Student: What surface does this nanobody cover on its target, an AhpD family alkylhydroperoxidase from Actinomycetospora? Here are the starting sequences.

Target: MTTSIALEPRMPNPAAILPGVGEAIGGLIAATRAGGLPEPLLALVHLRVSLINGCASCVHGGTVEARAQGETDDRLATVGVWREAPWFTDEERVALELAEHVTRLADAGDAVPDALWSEVVRVFDEPARAALLLWIAVVNLFNRCNAPIRHVAGSGW

Nanobody binder: EVQLVESGGGLVQAGGSLRLSCAASGSTSGSIETRWYRQAPGKQRELVASIGMFGGINYVDSVKGRFTISRDNAENTLYLQMNSLKPEDTAVYYCWDKRFGYDGTEYWGQGTQVTVSS

Predicted structure:
Amino acid sequence: MTTSIALEPRMPNPAAILPGVGEAIGGLIAATRAGGLPEPLLALVHLRVSLINGCASCVHGGTVEARAQGETDDRLATVGVWREAPWFTDEERVALELAEHVTRLADAGDAVPDALWSEVVRVFDEPARAALLLWIAVVNLFNRCNAPIRHVAGSGW
Amino acid sequence: EVQLVESGGGLVQAGGSLRLSCAASGSTSGSIETRWYRQAPGKQRELVASIGMFGGINYVDSVKGRFTISRDNAENTLYLQMNSLKPEDTAVYYCWDKRFGYDGTEYWGQGTQVTVSS
Repeated sequence: MTTSIALEPRMPNPAAILPGVGEAIGGLIAATRAGGLPEPLLALVHLRVSLINGCASCVHGGTVEARAQGETDDRLATVGVWREAPWFTDEERVALELAEHVTRLADAGDAVPDALWSEVVRVFDEPARAALLLWIAVVNLFNRCNAPIRHVAGSGW
Repeated sequence: EVQLVESGGGLVQAGGSLRLSCAASGSTSGSIETRWYRQAPGKQRELVASIGMFGGINYVDSVKGRFTISRDNAENTLYLQMNSLKPEDTAVYYCWDKRFGYDGTEYWGQGTQVTVSS
């Protein structure tokens, strides 16, 4: 069975329907990039958040992009379970942990504990911290626009 | 509406350098992904270089180490620095821009000619 199952999204992405959404999203992406975070770290955070929120199109697109820029299969396969994978740097591990906590804000009364925040302050300067928080929020925005409408993996953005 | 205008092409001797520019009219904040393509006479258009959503950069193997793609957000301009040029780099070079948008997500420039003489 080499032919894929026929899948249909519920509707077009909100950015394809509402004027101005694409421009606003592009602006947020540009602002994130200005914070000095490495591209591999942004890609890992994107994948971790997208796996938590179950966004297939986001995971596929993020994986394709990360592999194109040289990401390894071991890192890609284990980003969702990074705690027991020894090939993520100190900075990457702190960013992935923060991404989980910020994505799951509603699941805990103290979603970002002081101990975690102390680690974030230790490894990232203020512009990088701002960019990291913003990127996590922006990826959650992507996931919330794509997952509920069942946007199909491999369909483009 | 976005319009893309390439410039910087021309005639250059093998081993020389050129810097291509692609200026976008309209909003500077909308771009998600940008690429340079090229099309030699009688050939299909091929990807040369790209900057993805995360800022990651990719090149076709034939130009790695010789070409550098970059973007200046303040100038709303995409660049392709081409060094160590070879006759096989002769082509019309096109910039391409992808945005989230209502009426379209992909935009093409009209192209700029690069000719490398031996």

Tutor: It covers a largely helical surface that mixes hydrophobic and charged side chains. Binder loop CDR1 lies by target Glu23 and Arg33, CDR2 reaches target Leu42, His46 and Trp135, and CDR3 meets target Ile25 and Trp157. Numbering is sequential along each chain and follows no antibody scheme. All structures and binding outcomes here are computational estimates, and none has been measured.

Student: Taking the start as the working design, how does a mutant with S29L in CDR1 and G101S in CDR3 fare?

Tutor: It comes out behind in the prediction. Binder Ser29 originally hydrogen-bonds to the backbone of target Glu23, and binder Gly101 grazes target Ala15 and Ala16. The mutant cannot be placed reliably, and this pair alone cannot tell us which edit is responsible.

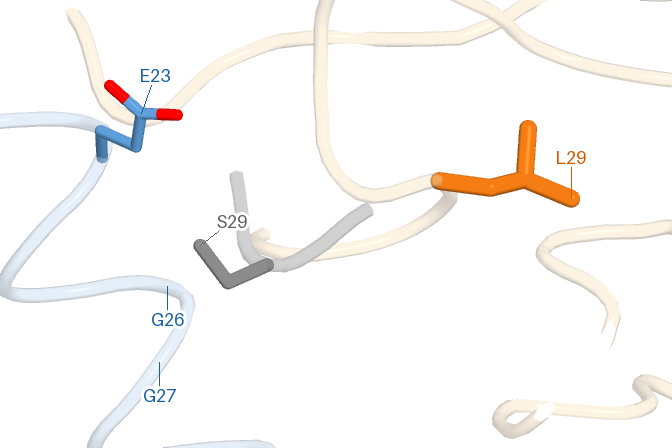
S29L is overlaid on the earlier pose near target Glu23, Gly26 and Gly27, with the old side chain gray, the new one orange and target residues blue. In every panel, a dashed line is a polar contact in that particular model; the text counts only contacts that most of the models share.

Student: And S29L by itself?

Tutor: That is a predicted gain, and it becomes the working design. Leucine gives up the hydrogen bond and finds no lasting contact, but the pose shifts. Binder Thr28 now meets target Ala30, binder Ile32 meets target Trp157, and target Arg33 trades the backbones of binder Ile32 and Gly52 for that of binder Gly30. The benefit may come from this reseating. It also points to G101S as the liability in the previous pair.

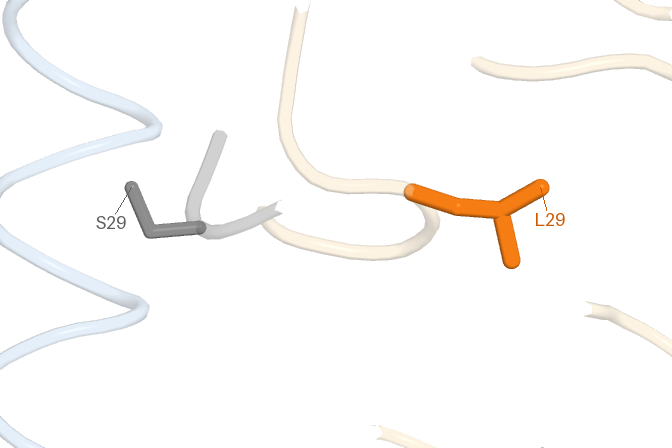
S29L is shown in the new pose, with no target residue close enough to draw.

Student: What about T28V in CDR1 with F54H in CDR2?

Tutor: The prediction is about level, so the working design stays. Valine loses the threonine's contact with target Ala30. Binder Phe54 sits among target Leu42, Ala43, His46, Glu65, Gln69 and Trp135, a largely hydrophobic pocket with a polar edge. In a different pose, histidine hydrogen-bonds to target His46 and touches target Cys58 and Phe142. Its polar ring may offer another way to fit, though the edits are not separated.

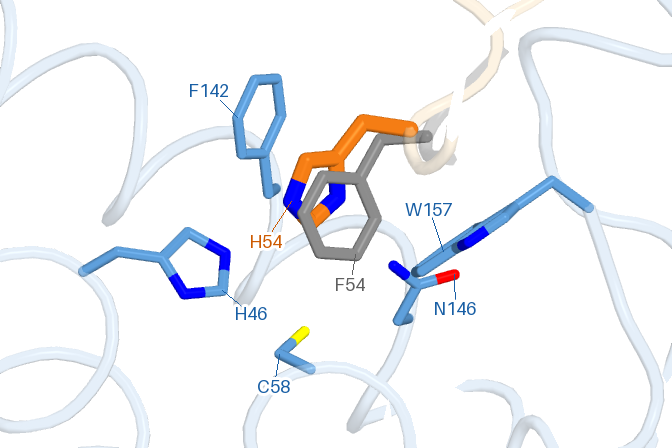
F54H is shown with target His46, Cys58, Phe142, Asn146 and Trp157.

Student: Suppose that position gets F54M instead.

Tutor: The predicted loss is large, with no dependable placement for the binder. Methionine is hydrophobic too, but its flexible chain probably cannot replace a flat ring against target Leu42, His46 and Trp135.

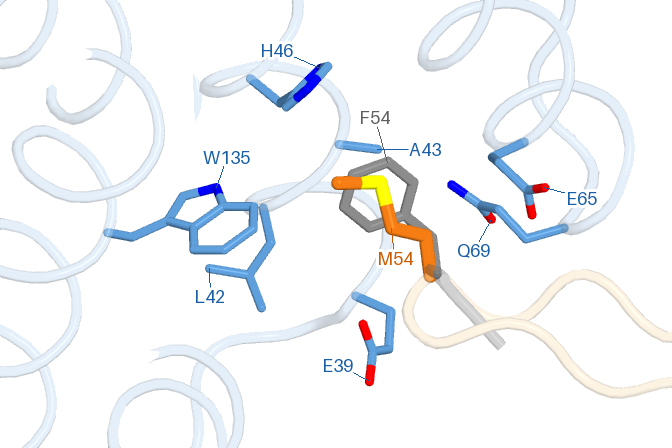
F54M is overlaid on the earlier pose among target Leu42, Ala43, His46 and Trp135.

Student: What if F54M comes with E33D in CDR1?

Tutor: This mutant is a far poorer predicted binder, and its pose is unresolved. Binder Glu33 lies near target Glu65, another negative charge, and aspartate shortens the side chain while keeping that charge. Since F54M alone already causes a large predicted loss, we learn little about E33D.

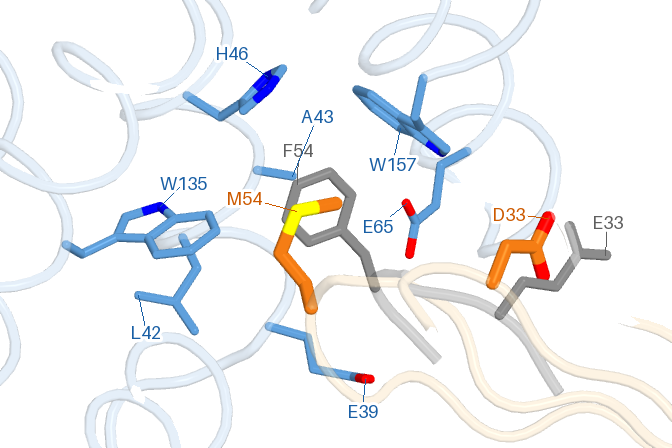
F54M and E33D are shown with target residues including Leu42, His46, Glu65 and Trp135.

Student: How about S31W in CDR1 with K98Y in CDR3?

Tutor: Together they are predicted to destabilize the complex severely. Binder Ser31 rests against target Ile29 and hydrogen-bonds through its backbone to target Arg33, while binder Lys98 has no consistent partner. No trustworthy pose emerges. Tryptophan may crowd the snug site at 31, but the tyrosine could also contribute.

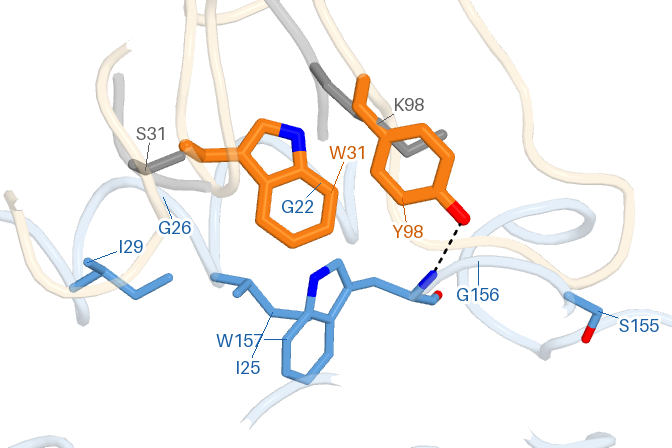
S31W and K98Y are shown with target residues including Gly26, Ile29 and Trp157.

Student: What does G56W do in CDR2?

Tutor: It falls far behind in the prediction. Binder Gly56 only brushes target Ala68 and Gln69, and with tryptophan the binding mode becomes uncertain. There may be too little room, or the loop may need backbone angles that glycine adopts most easily.

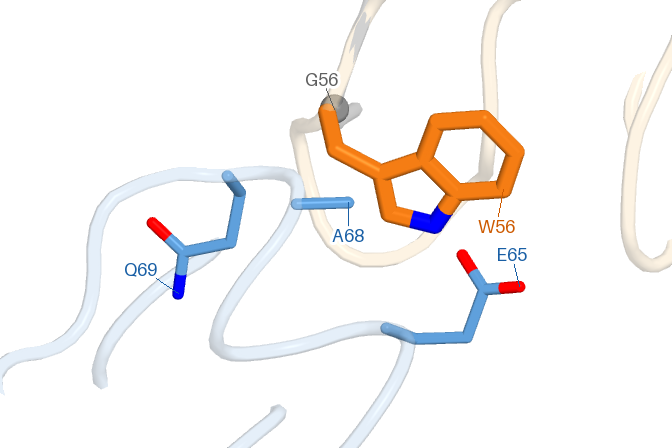
G56W is overlaid on the earlier pose beside target Glu65, Ala68 and Gln69.

Student: And F54I?

Tutor: It is predicted to be very harmful, leaving no reliable pose to inspect. Branched isoleucine, like methionine, seems unable to stand in for the ring beside target His46 and Trp135. The histidine mutant kept a ring and held level, which suggests that shape matters more here than hydrophobicity alone.

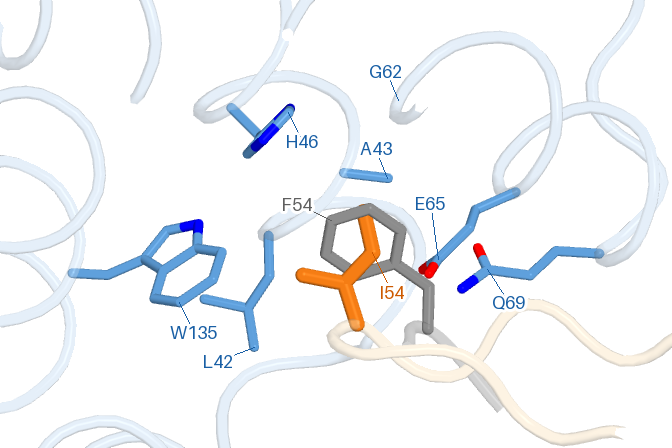
F54I is shown among target Leu42, Ala43, His46 and Trp135.

Student: What happens with D103N in CDR3?

Tutor: The mutant is a poorer predicted binder. Binder Asp103 just skims target Ser155, and asparagine makes no persistent contact. Neighboring binder Tyr102 also loses its contact with target Ala15 and its backbone hydrogen bond to target Trp157. The aspartate may help position the loop, though the contacts do not show how.

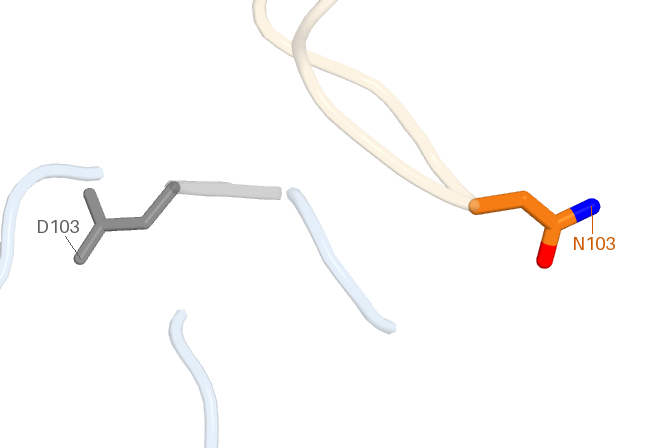
D103N is shown in the new pose, with no target residue near enough to draw.

Student: And D103E combined with F54M?

Tutor: That gives a large predicted loss, and the binder has no well-defined placement. Glutamate keeps the charge near target Ser155 on a longer chain, but removing the ring from the pocket is enough to account for the result. D103E cannot be judged separately.

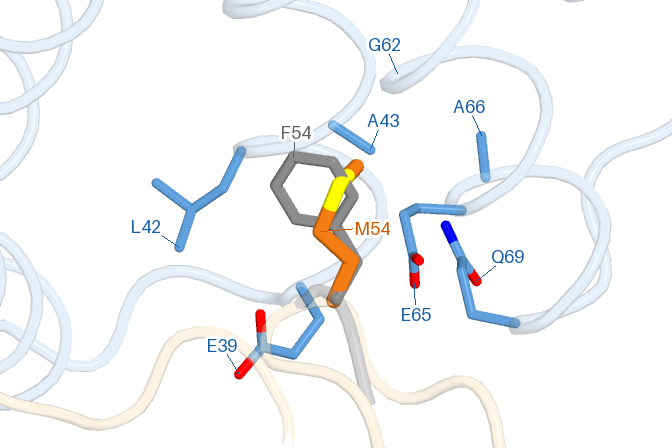
F54M, from the mutant also carrying D103E, is overlaid on the earlier pose near target Leu42, Ala43, Glu65 and Gln69.

Student: How does S31Y fare?

Tutor: It lands far behind in the prediction. Tyrosine touches target Gly26 instead of Ile29, and the backbone hydrogen bonds from binder positions 30 and 31 to target Arg33 disappear, as does binder Thr28's contact with target Ala30. CDR2 gains contacts with target Ile29 and Gly62, apparently without compensating. A bulky ring probably pushes CDR1 out of place, which would fit the tryptophan mutant too.

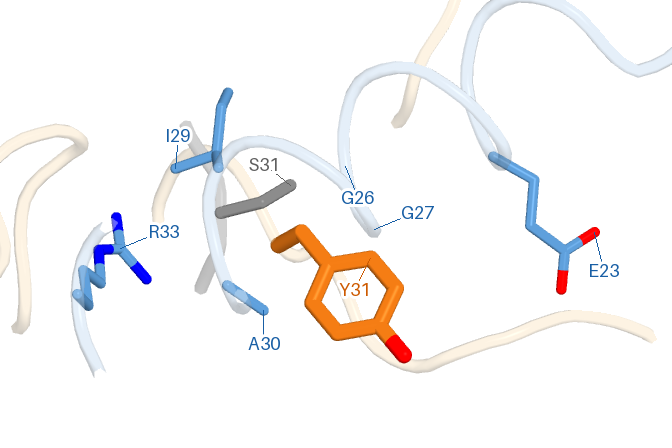
S31Y is shown beside target Gly26, Ile29, Ala30 and Arg33.

Student: What about F100W with Y102K, both in CDR3?

Tutor: The pair is predicted to stabilize the complex, and both edits enter the working design. Binder Phe100 touches target Ile25 and Phe142; the larger tryptophan keeps those and reaches target Asn13, Ala15 and Cys145. Lysine trades the tyrosine's contacts with target Ala15 and Ala16 for His151 and Ser155, keeping the backbone hydrogen bond to target Trp157. Fuller packing and the lysine's reach toward polar residues could both help, so neither gets sole credit.

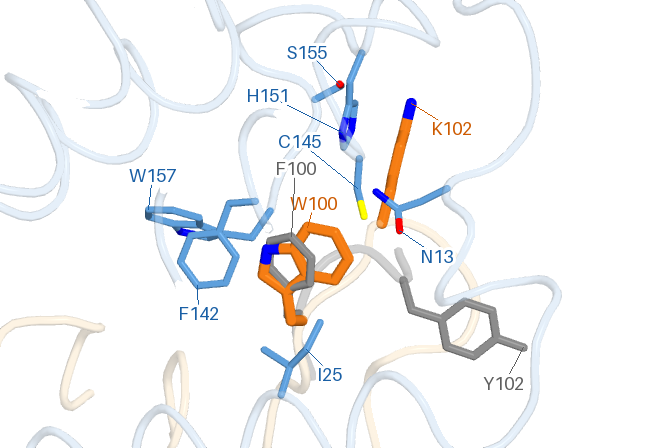
F100W and Y102K are shown with target Asn13, Ile25, Phe142, Cys145, His151, Ser155 and Trp157.

Student: What is the effect of M53I in CDR2?

Tutor: It comes out ahead in the prediction and joins the working design. Isoleucine keeps the methionine's backbone hydrogen bond to target Arg33 and its contacts with target Glu65 and Trp157, but gives up target Trp135, Phe142 and a backbone hydrogen bond to Glu65. Meanwhile, binder Phe54 and Trp100 both gain target Trp157, and Trp100 adds target Val21. The more compact side chain may let those rings settle better.

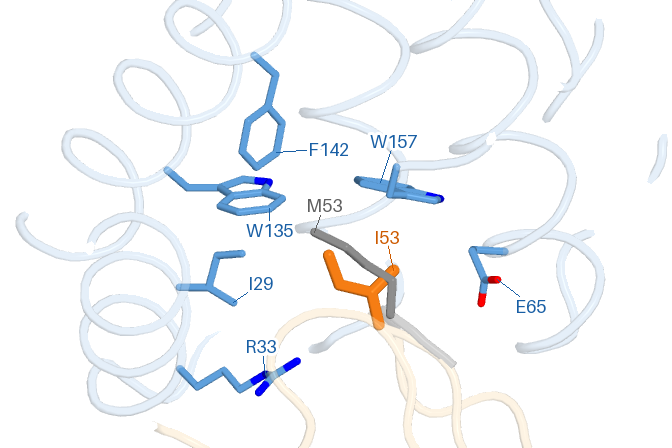
M53I is shown with target Arg33, Glu65, Trp135, Phe142 and Trp157.

Student: And I32L in CDR1 with K102T in CDR3?

Tutor: A predicted loss. Leucine touches target Trp157 as isoleucine does. In the working design, binder Lys102 runs along target Asn13, His151 and Ser155 and hydrogen-bonds to target Ser57 and the backbones of Gly156 and Trp157; threonine touches only target Ala15. Binder Ile53 and Phe54 also lose target Trp157, while binder Gly101 gains a backbone bond to target Ala16. The lysine's lost reach is the likelier cause, but it is not isolated.

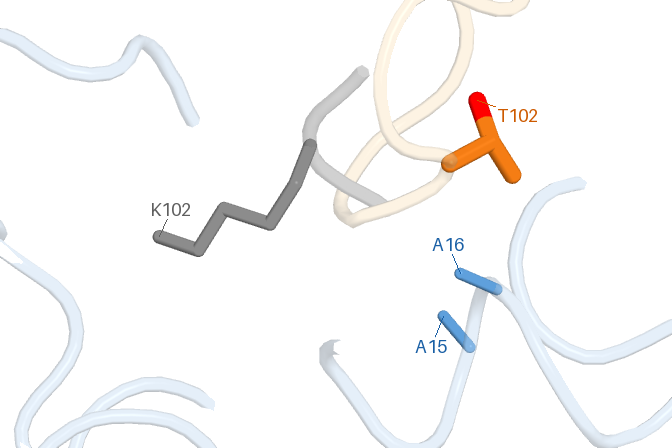
K102T, from the mutant also carrying I32L, is shown near target Ala15 and Ala16.

Student: How do T28L and G101S do together?

Tutor: They are predicted to be harmful. Leucine loses the threonine's contact with target Ala30. Binder Gly101 by now forms a backbone hydrogen bond with target Trp157, whereas serine merely grazes target Ala16. The pose shifts: binder Leu29 reaches target Gly26 and Gly27, and target Arg33 exchanges the backbones of binder Gly30 and Ser31 for that of binder Phe54. Both G101S mutants fall behind, suggesting that glycine suits this loop, though each carries another edit.

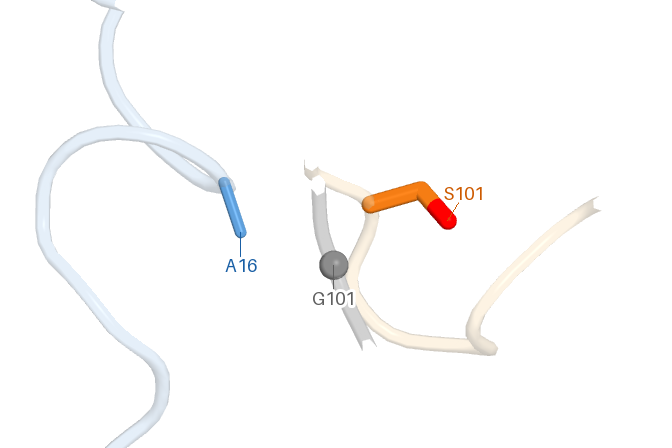
G101S, from the mutant also carrying T28L, is shown near target Ala16.

Student: What about G55R in CDR2?

Tutor: The predicted loss is large. Binder Gly55 lightly touches target Glu39, so a salt bridge looks possible, yet the arginine mutant has no credible pose. As at position 56, a big side chain may crowd or distort the turn that presents binder Phe54.

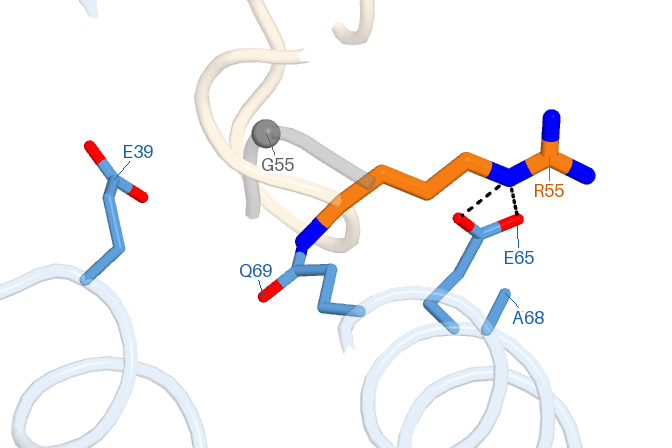
G55R is shown with target Glu39, Glu65, Ala68 and Gln69.

Student: And S31G?

Tutor: It is predicted to be harmless, with no clear gain, so serine stays. Glycine loses the serine's current contact with target Gly26 but keeps the backbone hydrogen bond to target Arg33. Binder Gly30 loses its own bond to that arginine, while binder Asn73 gains contact with it and binder Ser27 hydrogen-bonds to target Glu23. Being small seems to matter more at 31 than having a hydroxyl.

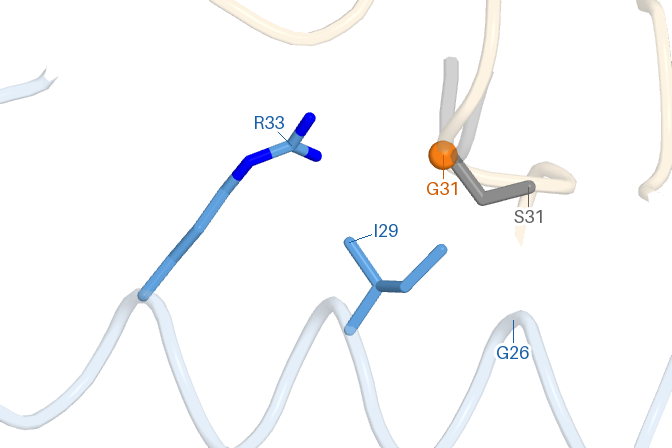
S31G is shown with target Gly26, Ile29 and Arg33.

Student: Which design is best overall?

Tutor: The working design with S29L, M53I, F100W and Y102K. It is a far better predicted binder than the start, and its interface is modelled with confidence.

Final binder: EVQLVESGGGLVQAGGSLRLSCAASGSTLGSIETRWYRQAPGKQRELVASIGIFGGINYVDSVKGRFTISRDNAENTLYLQMNSLKPEDTAVYYCWDKRWGKDGTEYWGQGTQVTVSS

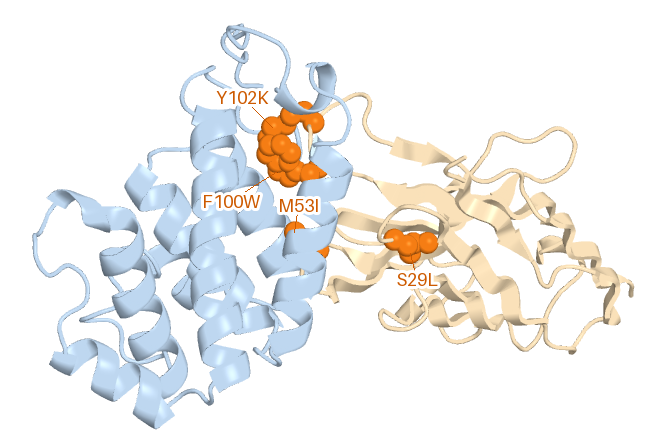
The final complex is shown with the target pale blue, the binder pale orange and the side chains changed by S29L, M53I, F100W and Y102K as orange spheres.

Student: So what does this target want from a binder?

Tutor: The predictions favor an aromatic ring at binder position 54, in the pocket of target Leu42, His46 and Trp135, with compact isoleucine beside it at 53. In CDR3 they favor, as a pair, tryptophan at 100 against target Ile25 and Phe142, and lysine at 102 reaching target Ser57 and the C-terminal tail. Target Trp157 gathers contacts from all three binder loops, while target Arg33 bonds to the backbones of CDR1 and CDR2. Leucine at binder 29 appears to help indirectly.

They also favor a small residue at binder 31, aspartate over asparagine at 103 and, more tentatively, glycine at 101. Avoid methionine or isoleucine at 54, large rings at 31, and bulky replacements for the glycines at 55 and 56.